# Side-chain choices for a minibinder against a Crp/Fnr family regulator

A phenylalanine, the only aromatic residue of the binding site, sits near one end of a long, largely hydrophobic surface on this bacterial Crp/Fnr family transcriptional regulator. A 63-residue minibinder with two helices was modelled against that surface.

Target sequence: MAVNLDSLKSLPYFSGLSESVLLSVNQHVFEKKAERGEILVFEGEPAETLYFVVAGVVKVFKTSADGKEQIYRIIRPGDSFNDVPILADGVNLASAAAMSAVVLNGIKKKDLEAVSREYPQVALNIIKVLSLRVEELVSLVEDFSFRRVSGRVAKILLEHTGNGGGERPRLTQQEMAAMIGTAREMVGRSFRSLEEEGAIRIERNRIIIVNQEILKKIAGITG

Starting binder sequence: MKEVLRKMKALARELYDLTQAMANDKKTGKLTPEKREEHMRSAKRLARKLKDFIIEAEREMAQ

The two are predicted to dock like this:
């Protein structure tokens, strides 16, 4: 017996199911325990198991050619990983490893497909989870675009205020947006973010660089 | 029910492919402002497809 029914009921995939359906699903669910540092899935291998975290913490990450890890997600109890590759019949898009002692529940791809075919509510729940994954992707793209815009804004500010003298037209947010190729609204967000981080101060229609090292770091300029 | 599962898998494949494309563009330094906007449009289109699909699936199950 992989889990108690209360644990299954708390998962988005199995919400709204009767007790008899939950018992049937439970026959396909198994428990897996892992120690800190144990690899749970390997990037590039066929995706075969959907995992739910019951206890502990899991990182989802990619390793670059020089051995550096970039963590994309931290998975906490009540959430899952590996669901998109499983449903897409793909390979694991990233690796996952335990960051603590963990308890997982797992279901194999073919069993998830069988349960989804037999119980329409499970299929609907899977579609709703996929919708959440798309929203996360939208947020990621927006965050990447904002960081890129902020870096360009920071670089423009360093270039236009570095000398401090001579003839210099003030760049409007609209003009800066045109230089960067973004919406004026994104430039305005960047100014507020830079001010909040202590890199600049906004006074009356002027931008004052308060901490050049913070601004250089955001611009991607290393000393 | 077979049709719902086929559509679900197709949508999952679209998400998978979009995630791969964005990761590859980022890794190769080709994630230009135009490419980022393209990916955003694709992600929003996929979100709309999923929302419409959820509505249709709920209607069918309600009979």
């Amino acid at each position: 017996m992989a889990v108690n029914l209360d644990s299954l009921k708390s998962l988005p995939y199995f919400s709204g199911l009767s007790e008899s359906v939950l018992l049937s699903v439970n026959q396909h669910v198994f428990e897996k325990k892992a120690e800190r540092g144990e690899i749970l899935v390997f990037e590039g291998e066929p995706a075969e198991t959907l995992y739910f975290v019951v206890a502990g913490v899991v990182k989802v990450f990619k390793t670059s050619a020089d051995g550096k890890e970039q963590i994309y997600r931290i998975i906490r109890p009540g959430d899952s990983f590996n669901d998109v590759p499983i449903l897409a019949d793909g390979v694991n898009l990233a690796s996952a490893a335990a960051m603590s002692a963990v308890v997982l529940n797992g279901i194999k791809k073919k069993d998830l497909e069988a349960v989804s075919r037999e119980y329409p509510q499970v299929a609907l729940n899977i579609i709703k989870v996929l919708s959440l994954r798309v929203e996360e992707l939208v947020s990621l793209v927006e965050d990447f675009s904002f960081r890129r815009v902020s870096g360009r804004v920071a670089k423009i500010l360093l270039e236009h205020t570095g000398n401090g003298g001579g003839e210099r037209p003030r760049l409007t947010q609209q003009e800066m947006a045109a230089m960067i190729g973004t919406a004026r609204e994104m430039v305005g967000r960047s100014f507020r973010s830079l001010e909040e981080e202590g890199a600049i101060r906004i006074e009356r229609n002027r931008i004052i660089i308060v901490n050049q090292e913070i601004l250089k770091k955001i611009a991607g300029i290393t000393g | 029910m077979k049709e719902v599962l086929r559509k679900m898998k197709a949508l999952a494949r679209e998400l998978y492919d979009l995630t791969q494309a964005m990761a590859n563009d980022k890794k190769t330094g080709k994630l230009t402002p135009e490419k980022r906007e393209e990916h955003m449009r694709s992600a929003k289109r996929l979100a709309r497809k999923l929302k419409d699909f959820i509505i249709e699936a709920e209607r069918e199950m309600a009979q």

All structures and outcomes here were computed, and none was confirmed by experiment. Each design made one substitution in the template, meaning the best binder up to that point, and was compared with it.

## 1. L46W

L46W, in the binder's second helix, gave a poorer predicted binder. The leucine had rested against target V134, whereas the tryptophan variant could not be placed reliably on the target. An indole ring was probably too bulky for the space beside the target helix.

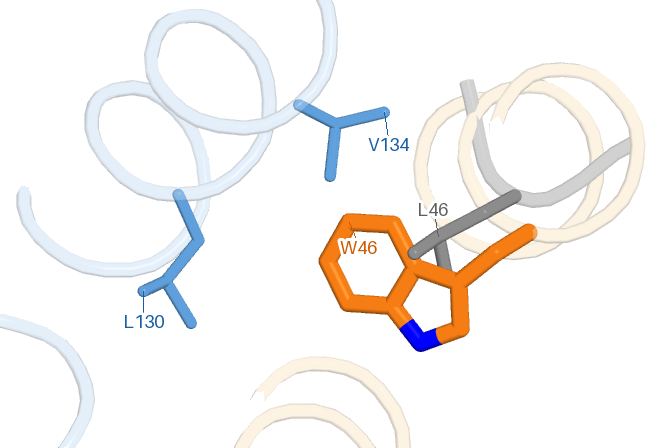
L46W beside target L130 and V134, with the old side chain in gray, the new one in orange and target residues in blue. The close-ups each come from a single predicted structure, whose polar contacts are dashed; the text follows the consensus of the predictions, so the two can differ.

## 2. A12M

With A12M in the first helix, the modelled interface deteriorated. The alanine's methyl group had been tucked among target L87, A88 and L130, and methionine left the binding arrangement uncertain. This suggests a close approach with little room for a longer side chain, even a hydrophobic one.

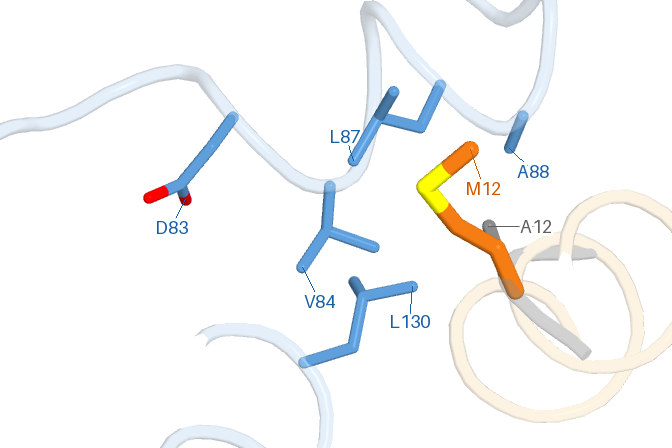
A12M overlaid on the template's pose, with target D83, V84, L87, A88 and L130.

## 3. F53L

F53L, in the second helix, produced a better predicted binder and became the template. Both side chains contacted target I127, so leucine may simply have fitted that branched neighbour more comfortably than a flat ring did. Elsewhere, binder M1 lost contact with target R117 and binder M22 with target L140, neither of which explains the gain.

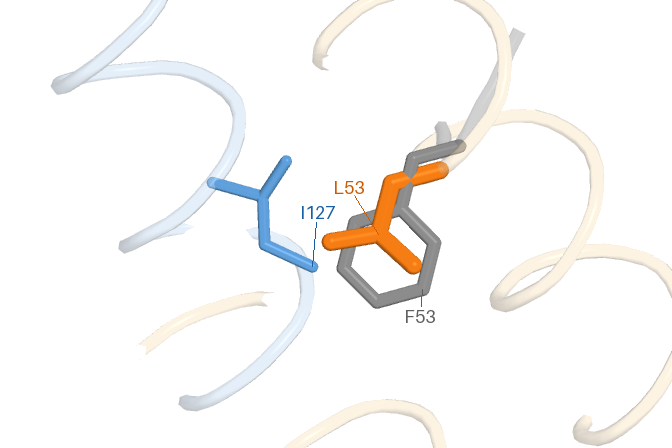
F53L next to target I127.

## 4. Y16Q

Y16Q, in the first helix, was expected to hurt. Tyrosine had lain against target V84, P85, A88, G90 and L93 while hydrogen bonding to the backbone of V91. Glutamine kept the hydrogen bond but lost V84 and G90, suggesting that the ring's broad surface mattered in addition to the polar contact.

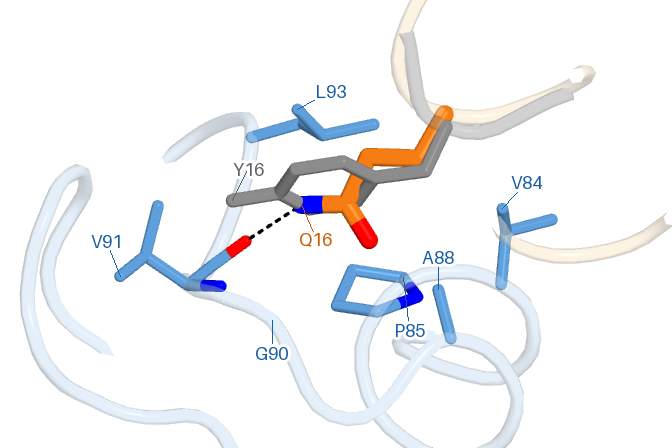
Y16Q among target V84, P85, A88, G90, V91 and L93.

## 5. L31W

L31W, in the loop between the binder's helices, left the modelled interface about as good as before. Leucine had touched target F144, and tryptophan reached both F144 and V141. The loop apparently had room for a large ring, but the extra contact brought no clear benefit, and the template kept leucine.

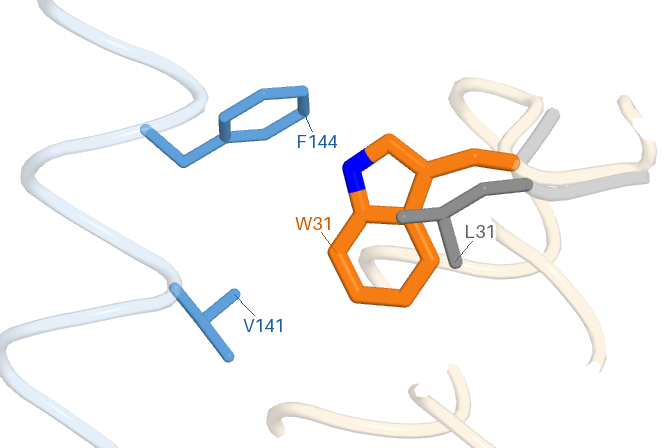
L31W alongside target V141 and F144.

## 6. Y16K

Y16K made a far poorer predicted binder. The binder adopted a different pose, in which the lysine only grazed target S131 and made none of the tyrosine's contacts. A flexible, charged side chain was presumably a poor match for the mostly nonpolar patch that the ring had covered.

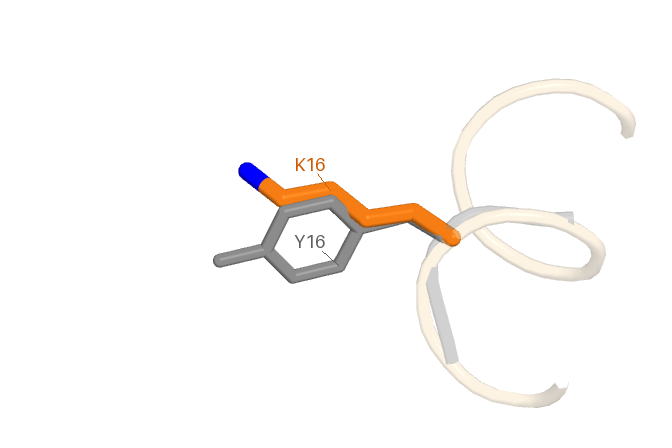
Y16K with the template overlaid on the new pose, where no target residue is near enough to be drawn.

## 7. L53V

The modelled interface deteriorated sharply with L53V. Leucine had leaned on target I127, but no dependable complex emerged with valine. Being shorter, valine may have failed to reach that partner, and its branching at the beta carbon also makes it less favorable in a helix.

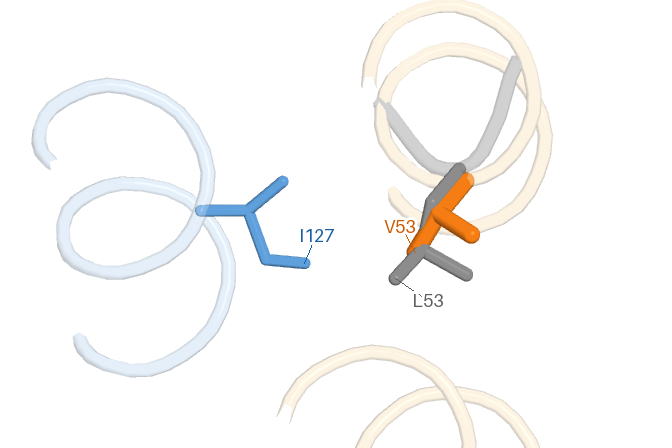
L53V superimposed on the template's pose, near target I127.

## 8. Y16W

Y16W was a poorer predicted binder than the template. Tryptophan retained all of the tyrosine's partners, including the hydrogen bond to the target V91 backbone, and added packing against V91. Meanwhile, binder R13 traded its hydrogen bond to the target A88 backbone for simple packing on that residue. The larger ring may have disturbed the local fit enough to outweigh its added contact.

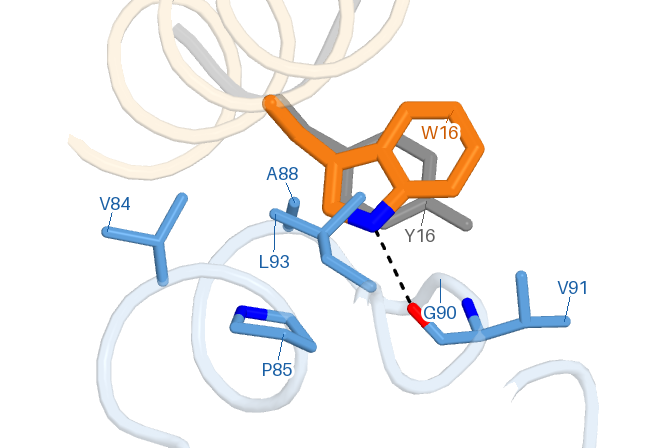
Y16W with target V84, P85, A88, G90, V91 and L93.

## 9. Q20R

Q20R, in the first helix, improved the modelled interface greatly and was carried forward alongside F53L. Glutamine and arginine both lay against target L93, and no new salt bridge or hydrogen bond to the target appeared. Arginine's longer aliphatic stem can cover a leucine well, but the contacts do not account for a change this large.

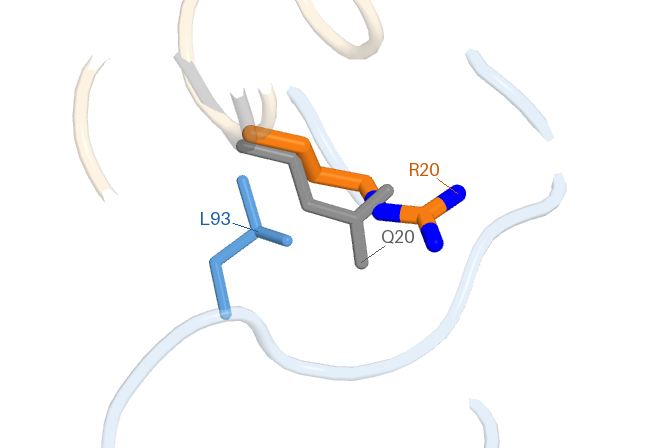
Q20R beside target L93.

## 10. R13A

R13A, also in the first helix, was expected to hurt badly. Arginine had donated a hydrogen bond to the backbone of target A88, which alanine scarcely reached. A methyl group cannot replace that bond, so its loss is a plausible cause, although removing a positive charge near target D89 could also have contributed.

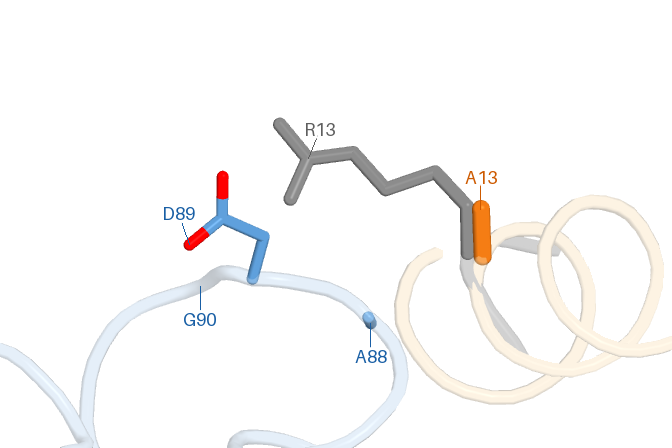
R13A near target A88, D89 and G90.

## 11. M61L

A better predicted binder came from M61L, near the end of the second helix, and this substitution joined the template. Methionine had touched target P120, Q121 and L124, while leucine kept only P120 and L124. The more compact, less flexible side chain may have suited those two nonpolar partners, with little need for the glutamine contact.

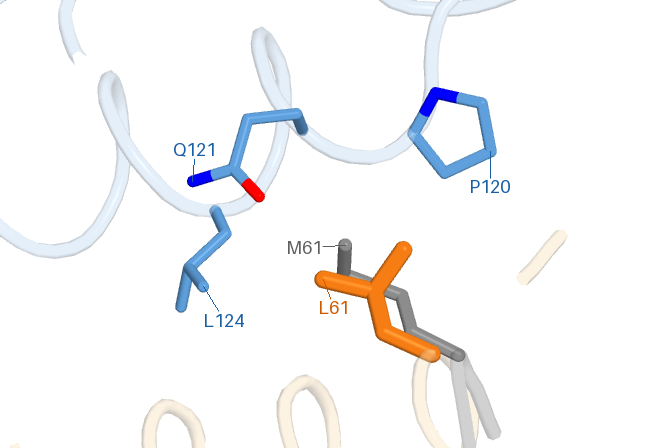
M61L with target P120, Q121 and L124.

## 12. N24S

With N24S in the first helix, the modelled interface deteriorated severely. Neither asparagine nor serine made a consistent contact with the target, so the contacts offer no explanation. An effect on the binder's own helix is possible.

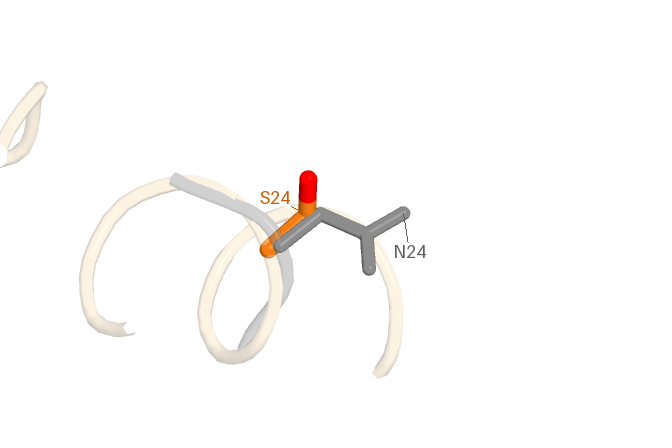
N24S on the binder, with no target residue close enough to show.

## 13. M40F

M40F, in the second helix, yielded a much poorer predicted binder. Methionine had stretched across target V138, V141 and E142, whereas the phenylalanine variant had no well-defined placement. A rigid ring probably could not fit where the flexible chain had.

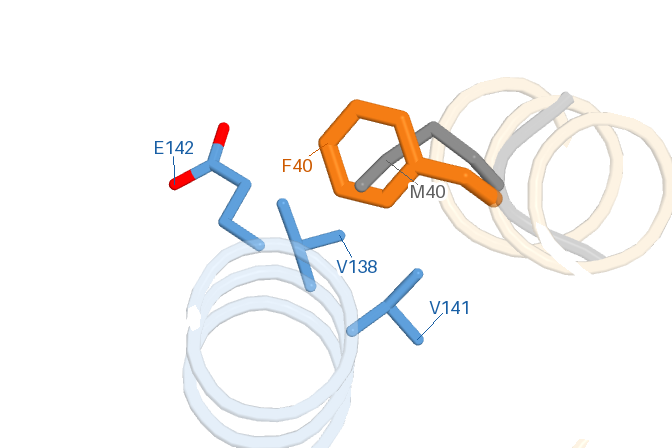
M40F laid onto the template's pose, with target V138, V141 and E142.

## 14. L5N

L5N, early in the first helix, was expected to hurt considerably. Leucine had nestled against target S116 and R117, and asparagine replaced that packing with a hydrogen bond to S116. The new bond apparently did not repay the loss of nonpolar contact, and asparagine's weak preference for helices may have added to the cost.

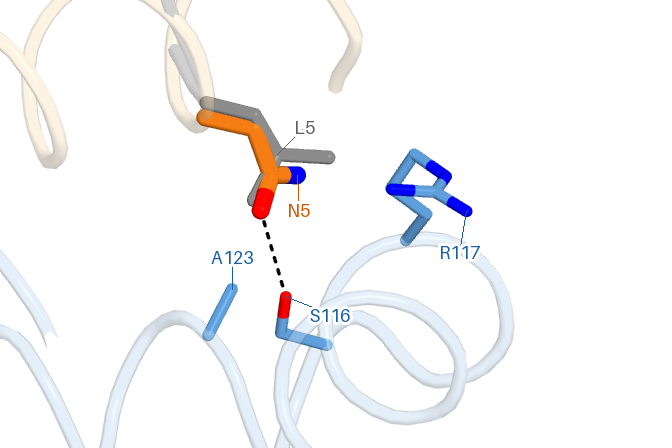
L5N near target S116, R117 and A123.

## 15. L53M

L53M gave a far poorer predicted binder. Methionine still touched target I127, as leucine had, so no lost partner explains the result. Since leucine also fared better than phenylalanine and valine, the position seemed to depend on a particular shape and length as well as hydrophobicity.

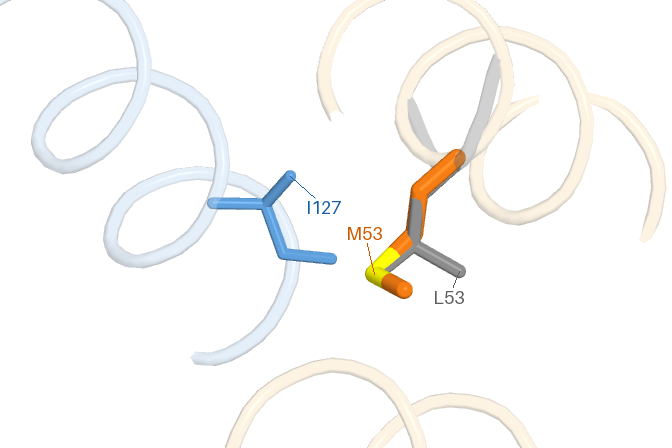
L53M beside target I127.

## 16. M40N

M40N made essentially no difference to the modelled interface, and the template kept methionine. Asparagine only brushed target V138 and V141, where methionine had packed against both and against E142. Taken with M40F, this suggests that packing here contributed little, while rigid bulk was costly.

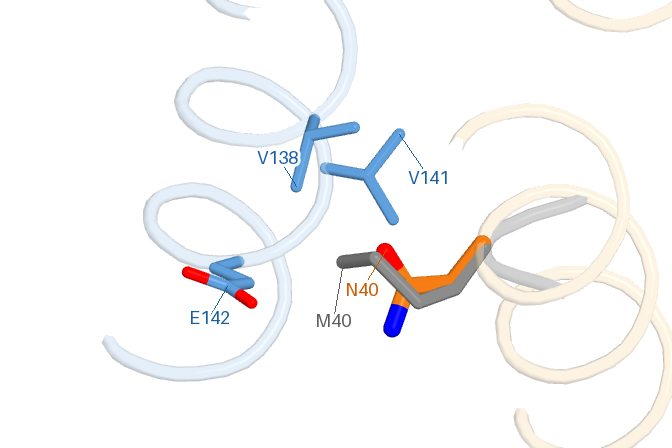
M40N alongside target V138, V141 and E142.

## The overall best design

The best design carried Q20R/F53L/M61L and was a far better predicted binder than the starting sequence.

Final binder sequence: MKEVLRKMKALARELYDLTRAMANDKKTGKLTPEKREEHMRSAKRLARKLKDLIIEAERELAQ

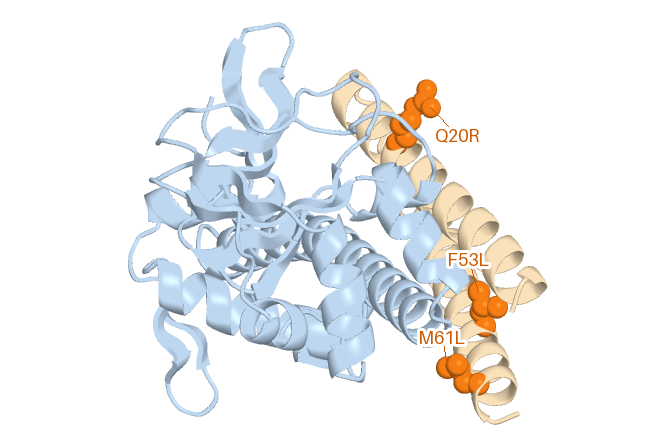
The whole final complex, with the target in pale blue, the binder in pale orange and the Q20R/F53L/M61L side chains as orange spheres.

## What this target wants from a binder

On the binder's first helix, the predictions favored leucine at 5 against target S116 and R117, a small alanine at 12 against target L87 and L130, and tyrosine at 16, combining ring packing with a hydrogen bond to the target V91 backbone. Arginine was strongly preferred to glutamine at 20, beside target L93. It was also preferred to alanine at 13, although R13 made no steady target contact in the final model. Asparagine at 24 was worth keeping, for reasons the interface did not reveal.

On the second helix, the predictions favored leucine at 53 against target I127 and at 61 against target P120 and L124. There was more freedom toward the target's F144 end, where binder position 31 accepted tryptophan and position 40 accepted asparagine.

The models argued against extra bulk at binder positions 12, 40 and 46, polar replacements for the packing residues at 5 and 16, and a larger ring at 16. They also disfavored treating hydrophobic side chains as interchangeable, especially at 53.